Interviewer: Which surface does this antibody Fv cover on its target, a DUF6894 domain-containing protein from Bradyrhizobium?

The target is: MPRYFFDLLEDDVVAVDEEGLELSSFRAVQAEAAKSLADMARDALHSFPPAIGRQDMAIEVRDELGPLMQVKLTFEVEALRSN

The starting binder is: VH: QVQLVQSGSELKKPGASVKVSCKASGYTFTSYGMHWVRQAPGQGLEWMGWISTRTGKPTYADDFKGRFVFSLDTSVSTAYLQISSLKAEDTAVYYCAREGPHLPGIMYWGQGTLVTVSS VL: DIVMTQSPLSLPVTPGEPASISCKSSQSYEDDEFLNQLLAWYLQKPGQSPQLLIYWVSDRISGVPDRFSGSGSGTDFTLKISRVEAEDVGVYYCKQRGYYSAFGQGTKLEIK

Predicted complex (target, then binder):
Amino acid sequence: MPRYFFDLLEDDVVAVDEEGLELSSFRAVQAEAAKSLADMARDALHSFPPAIGRQDMAIEVRDELGPLMQVKLTFEVEALRSN
Amino acid sequence: QVQLVQSGSELKKPGASVKVSCKASGYTFTSYGMHWVRQAPGQGLEWMGWISTRTGKPTYADDFKGRFVFSLDTSVSTAYLQISSLKAEDTAVYYCAREGPHLPGIMYWGQGTLVTVSS
Amino acid sequence: DIVMTQSPLSLPVTPGEPASISCKSSQSYEDDEFLNQLLAWYLQKPGQSPQLLIYWVSDRISGVPDRFSGSGSGTDFTLKISRVEAEDVGVYYCKQRGYYSAFGQGTKLEIK
């Protein structure tokens, strides 16, 4: 069963997953990446005051050969203006 | 700045052994598995398999289960291909290769090592 | 092992004309089309190591001209060159990223 690693990417900060998980399907890999991204986003936004602008967060999935895919979330706060 | 530098060409007799080295630089060696690829003269590319640089566990293509052994020395960021009981049909260029950063494709290739087996 | 079958194996082309190369895999990941899409194309120019041209079926590596395009799904994939130039000569290979996928046999592109 392949082992997959879920690295957290936020701006220029990388948290490397050294343990990984053995998963048997791509759907399971995708679900785990999405769950990790949601947790990461919740923790990041909860810990800091919101700012106007854009934040990019990602989970990079690796197997033992190397990078496989990224699951990305863009969080953007935009001021609305009247004409 | 990722580089894969292979050892020089080898001339061997049938029945001998050879060990090709592939020294990696410019990245964290244990973060990417290493492929080995053979190309006999005038022939296409043959994927031989790969080795996990994290665990040292090799995976061999069916035609390369036997006399071909992948190994590592992580202290010098080097992968090895050993071929035992050499046959004339083992005459080929042997490449080591690695996937690219942040993409699933074999982007970095060594310069190739010609192994010639003749009596 | 997954066998990749290319056609044609020899492709003489007049400069400026289009070229098309087919690649078919012996198996598909029926439940995981994403895994089928991990298909790459390589070019080996005379006397050189292979170079990656396209990954994820259609994504060009930086520096690869946009006259190169890839497409496909399931077991059937295609590389197209809209206008062949002299620098495009060489042997083209496809390979899926799986743990056991072979290279295709190669397609030798030549100027006629």

Designer: It covers the E64 and L65 loop, the flanking strands and nearby helical F26. The heavy chain (HC) surrounds the loop, while the light chain (LC) meets D63, L68 and F26. Binder residues carry a chain label, target residues do not, and numbering is sequential along each chain. All structures and binding outcomes here are computed, not measured.

Interviewer: Each round edits the best design so far, the template. Is it improved by HC G33->R?

Designer: It appears not; predicted binding worsens. HC G33 forms backbone hydrogen bonds with E64 and L65, whereas the variant cannot be placed reliably. That close approach probably leaves little room for a side chain.

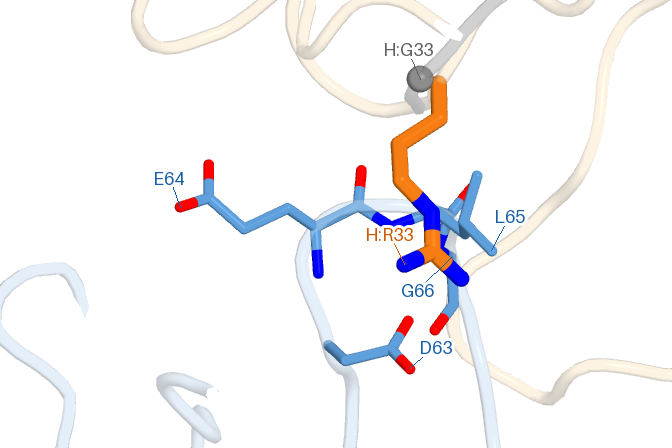
HC G33->R overlaid on the earlier pose near E64 and L65, with the old side chain gray, the new orange and target residues blue. Each close-up shows one of several predicted models, with close polar atoms joined by dashes; some don't hold up in repeat predictions, and the text doesn't count them.

Interviewer: Does binding rise after HC R54->Y?

Designer: No, it is predicted to fall. The arginine lies against F5 and forms a salt bridge with E64. Tyrosine gives up that charge, but without a dependable pose the cause is uncertain.

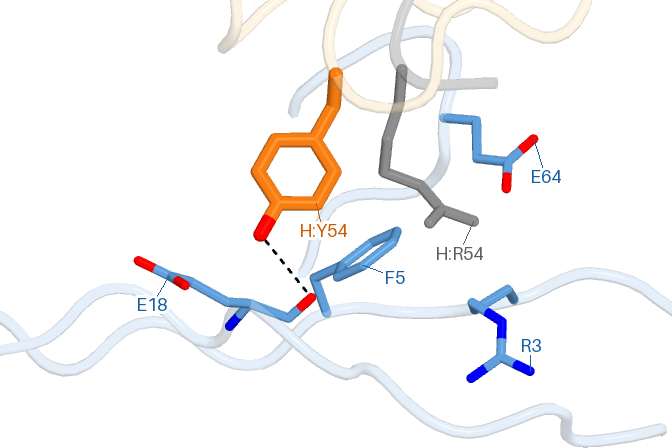
HC R54->Y with R3, F5 and E64.

Interviewer: Tell me what HC G100->L does to affinity.

Designer: It lowers predicted affinity. This CDR-H3 glycine only grazes P67, and the variant has no trustworthy pose. The loop may need glycine's flexibility or small size.

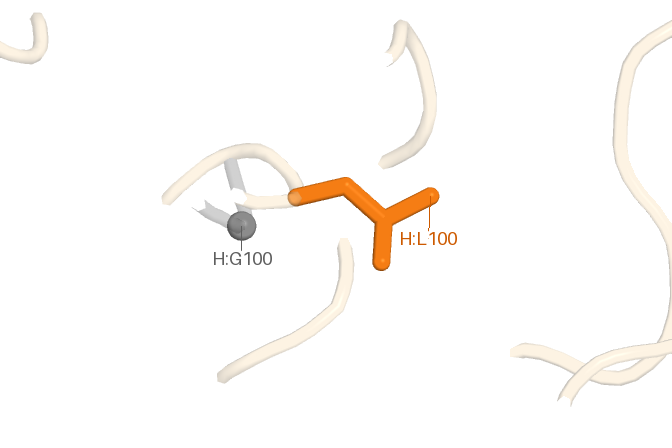
HC G100->L, with no target residue near enough to draw.

Interviewer: What's the verdict on HC G33->L?

Designer: Unfavorable: weaker modelled binding. Glycine's backbone pairing with E64 and L65 again gives way to an uncertain pose. Since charged and hydrophobic replacements both suffer, bulk or backbone geometry is the likely problem.

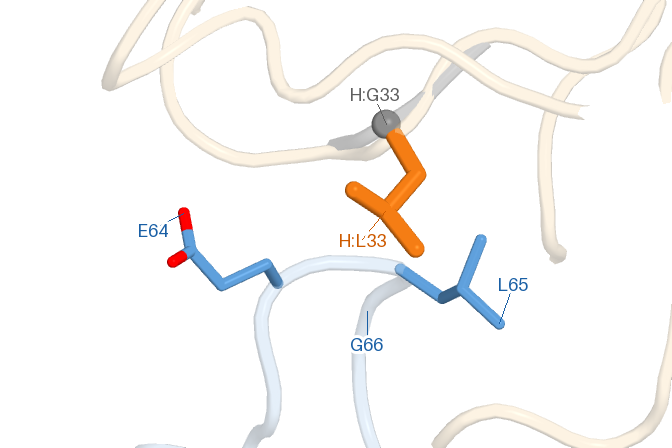
HC G33->L overlaid on the earlier pose near E64, L65 and G66.

Interviewer: Is the binder improved by HC P104->Y + LC L35->F?

Designer: It appears not; computed binding worsens. The proline brushes P67 and L68, and the leucine rests on F26. Two added aromatic rings may crowd the interface, but no clear pose emerges, and neither edit can be blamed alone.

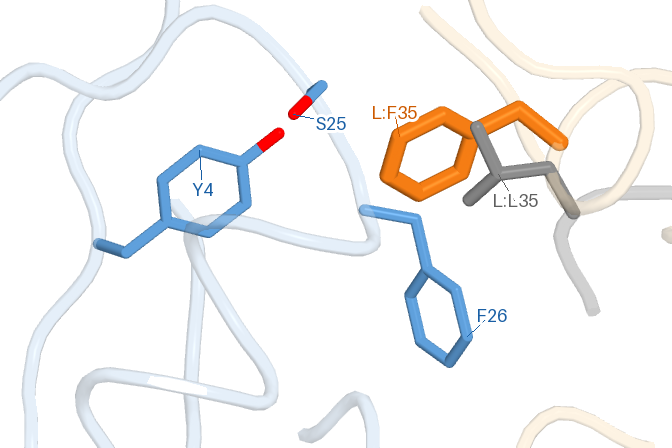
LC L35->F with Y4, S25 and F26.

Interviewer: Does binding rise after HC P101->D?

Designer: Yes, it rises greatly in the prediction, and this becomes the template. Proline skims P67; aspartate skims E60 and P67, while LC Y99 loses its hydrogen bond to D63. These contacts do not explain the gain. Removing proline's constraint might let CDR-H3 settle better.

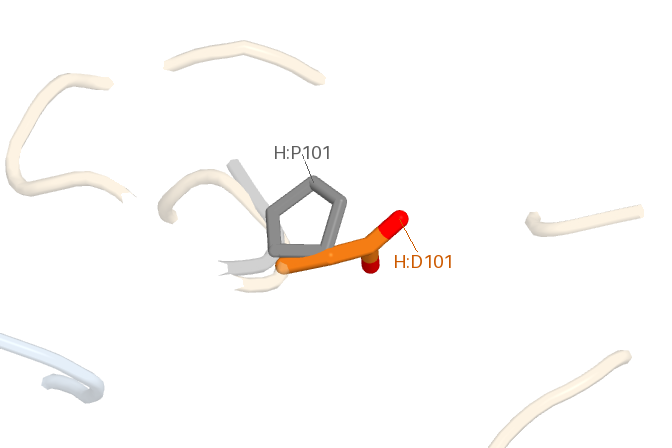
HC P101->D, with no target residue near enough to draw.

Interviewer: What does HC T55->I + LC D32->G do to affinity?

Designer: It leaves predicted affinity about unchanged, so the template stays. Either residue at HC 55 hardly reaches E64. LC G32 gives up the contact with F26, but neighboring LC D31 now touches that residue and hydrogen-bonds to its backbone, perhaps compensating.

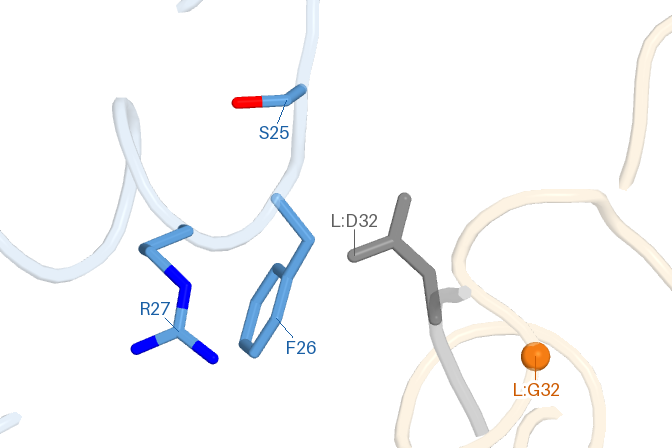
LC D32->G with S25, F26 and R27.

Interviewer: What's the verdict on LC R97->S + LC Y99->M?

Designer: Unfavorable: weaker predicted binding. In CDR-L3, the arginine forms a salt bridge with D63, hydrogen-bonds to the G66 and P67 backbone, and leans on L68. The tyrosine covers L65. Neither replacement keeps a steady contact, and a new one between LC W56 and M69 apparently cannot compensate.

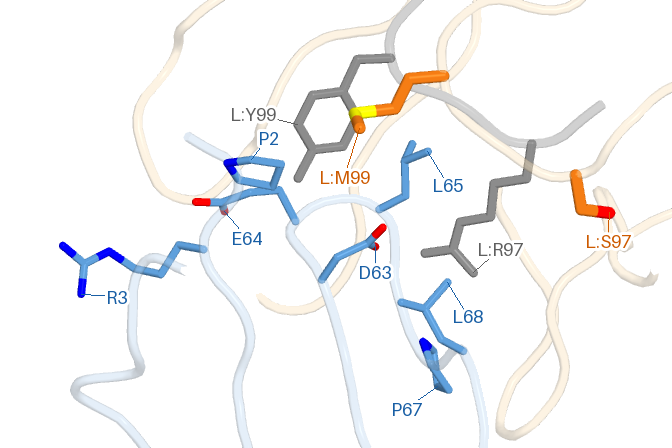
LC R97->S + LC Y99->M with D63, L65, P67 and L68.

Interviewer: Is the binder improved by HC R54->F?

Designer: It appears not; modelled binding hardly changes, and arginine stays. Phenylalanine lies against R3, F5 and E64, losing the salt bridge but also the like charge beside R3. Elsewhere, hydrogen bonds form to R62 and E64 while several L68 contacts vanish, so the changes may cancel. The salt bridge seems dispensable here; why tyrosine fares worse on the earlier template is unclear.

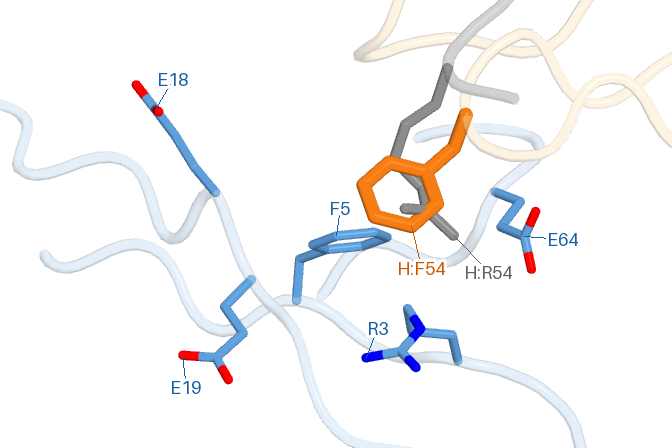
HC R54->F with R3, F5 and E64.

Interviewer: Does binding rise after HC S31->G + LC R97->V?

Designer: No, it is expected to fall. HC 31 only grazes the target either way. Valine loses the arginine's links to D63 and G66 through L68, and LC W56 trades its hydrogen bond to the L68 backbone for contact with M69. Both rounds removing LC R97 suffer, which implicates it without isolating it.

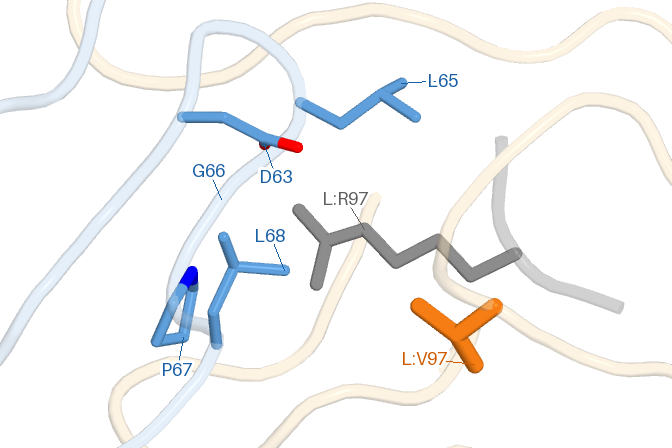
LC R97->V with D63, G66, P67 and L68.

Interviewer: Tell me what HC S31->R + LC F34->Y does to affinity.

Designer: It raises predicted affinity, and both edits enter the template. Where serine just brushes R62 and G66, the longer arginine lies along V16 and R62, despite sharing the latter's charge. LC 34 stays against F26. The added packing may help, but the credit belongs to the pair.

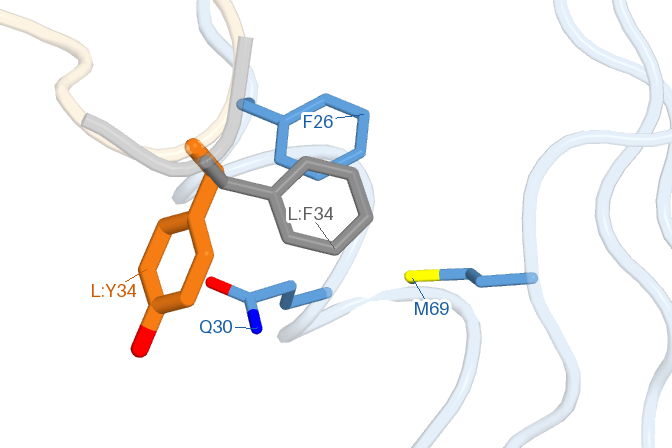
LC F34->Y with F26, Q30 and M69.

Interviewer: What's the verdict on LC Y34->F + LC L35->W?

Designer: Indifferent: no real change in computed binding, so neither is kept. Both positions already touch F26. Phenylalanine adds M69, and tryptophan adds Y4 and L68, so broader contact does not guarantee a gain.

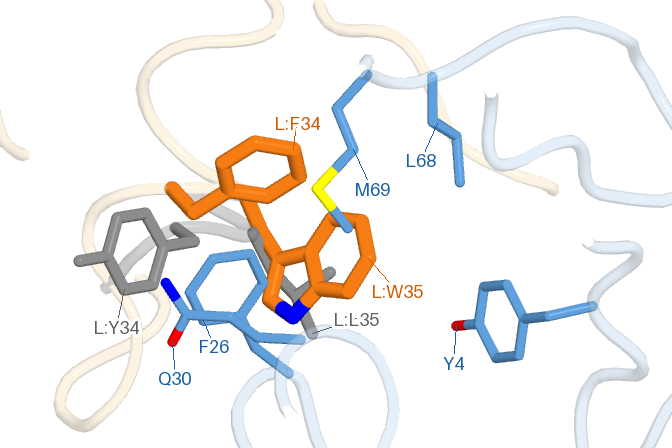
LC Y34->F + LC L35->W with Y4, F26, L68 and M69.

Interviewer: Is the binder improved by HC R54->D + HC P104->S?

Designer: It appears not; predicted binding worsens sharply, with no reliable pose. Aspartate would face E64 with a like charge where arginine makes a salt bridge. Serine may loosen the loop where proline skims P67 and L68. Either could contribute.

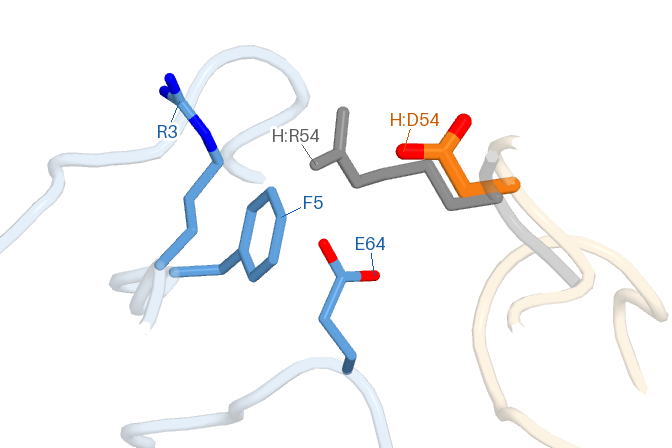
HC R54->D overlaid on the earlier pose near R3, F5 and E64.

Interviewer: Does binding rise after LC L38->Y?

Designer: No, it stays roughly flat in the prediction, and leucine remains. Leucine lightly touches L68, whereas tyrosine meets F26 and L68 and hydrogen-bonds to the L68 backbone. The contacts leave the lack of benefit unexplained.

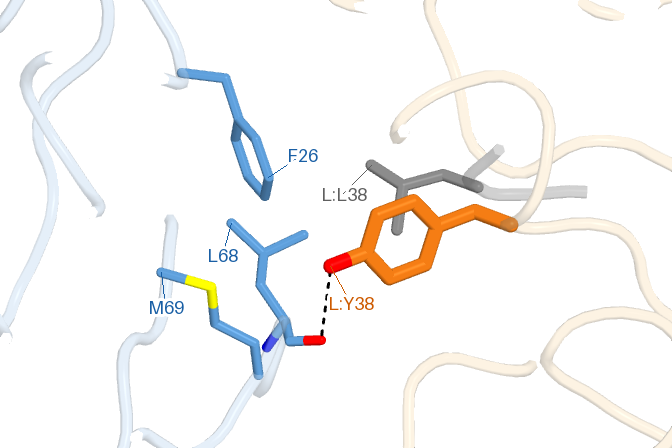
LC L38->Y with F26, L68 and M69.

Interviewer: What does HC H102->A + LC Y99->Q do to affinity?

Designer: It lowers predicted affinity greatly. Alanine loses histidine's hydrogen bond and close fit with E60, and glutamine loses tyrosine's hold on L65. HC G33 also loses its bond to E64, while HC R31 leaves V16 and R62 for salt bridges with D7 and E60. The losses seem to outweigh those bridges, though each edit's share is unknown.

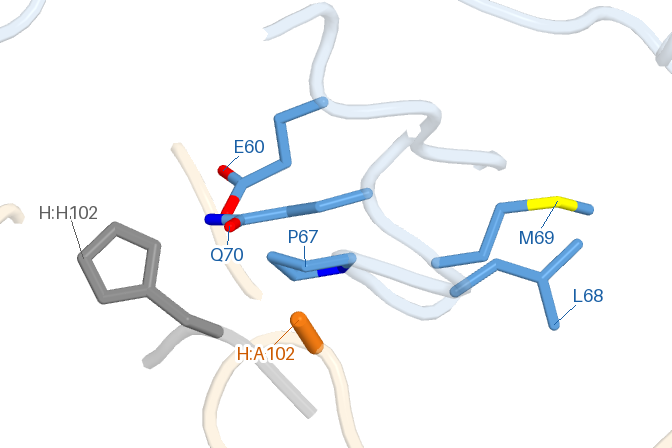
HC H102->A with E60, P67, L68 and Q70.

Interviewer: What's the verdict on LC L35->W + LC Q37->K?

Designer: Favorable: stronger predicted binding, and both join the template. Tryptophan extends leucine's F26 contact to Y4 and L68, while LC 37 has no lasting target contact before or after. The same tryptophan brings no gain alongside LC Y34->F, so keeping LC Y34, adding the lysine, or both may matter.

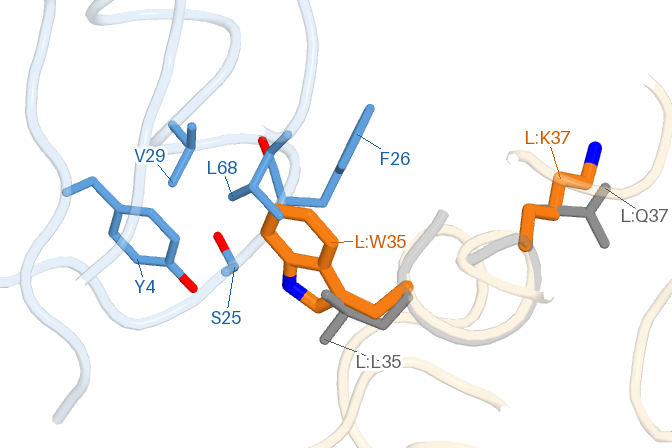
LC L35->W + LC Q37->K with Y4, F26 and L68.

Interviewer: Which design is best overall?

Designer: The one carrying HC S31->R + HC P101->D + LC F34->Y + LC L35->W + LC Q37->K. It is predicted to bind far better than the start, with moderate confidence in the interface.

Its sequence is: VH: QVQLVQSGSELKKPGASVKVSCKASGYTFTRYGMHWVRQAPGQGLEWMGWISTRTGKPTYADDFKGRFVFSLDTSVSTAYLQISSLKAEDTAVYYCAREGDHLPGIMYWGQGTLVTVSS VL: DIVMTQSPLSLPVTPGEPASISCKSSQSYEDDEYWNKLLAWYLQKPGQSPQLLIYWVSDRISGVPDRFSGSGSGTDFTLKISRVEAEDVGVYYCKQRGYYSAFGQGTKLEIK

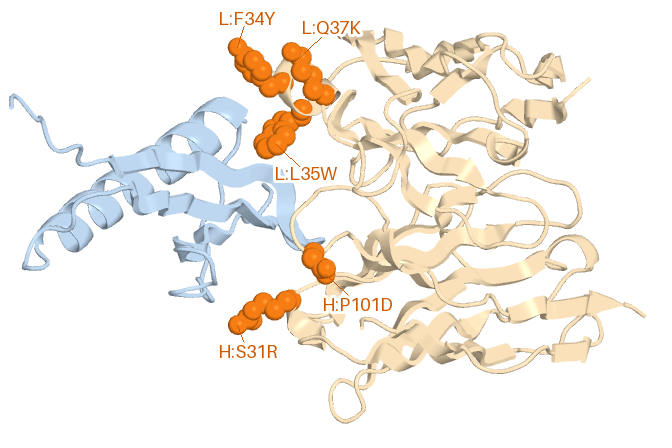
The final complex, with the target pale blue, the binder pale orange and the changed side chains as orange spheres.

Interviewer: What does this target want from a binder?

Designer: The predictions favor a close grip on the E64 and L65 loop: glycine at HC 33 for backbone pairing, HC S52 bonding to E64, and the rings of HC H35, HC W50 and LC Y99 around L65. Beside it, they favor a long positive side chain at LC 97 for D63 and histidine at HC 102 for E60, though both are tested only in paired edits. HC 54 accepts arginine or phenylalanine.

Aspartate in place of HC P101 is the clearest single gain. Paired edits also support HC R31, LC K37, and the aromatic LC Y34 and LC W35 over F26. The predictions argue against bulk at HC 33 or HC 100, tyrosine at HC 54 and, less certainly, an acid there or replacing HC P104. Extra contacts around F26 and L68 are not enough on their own.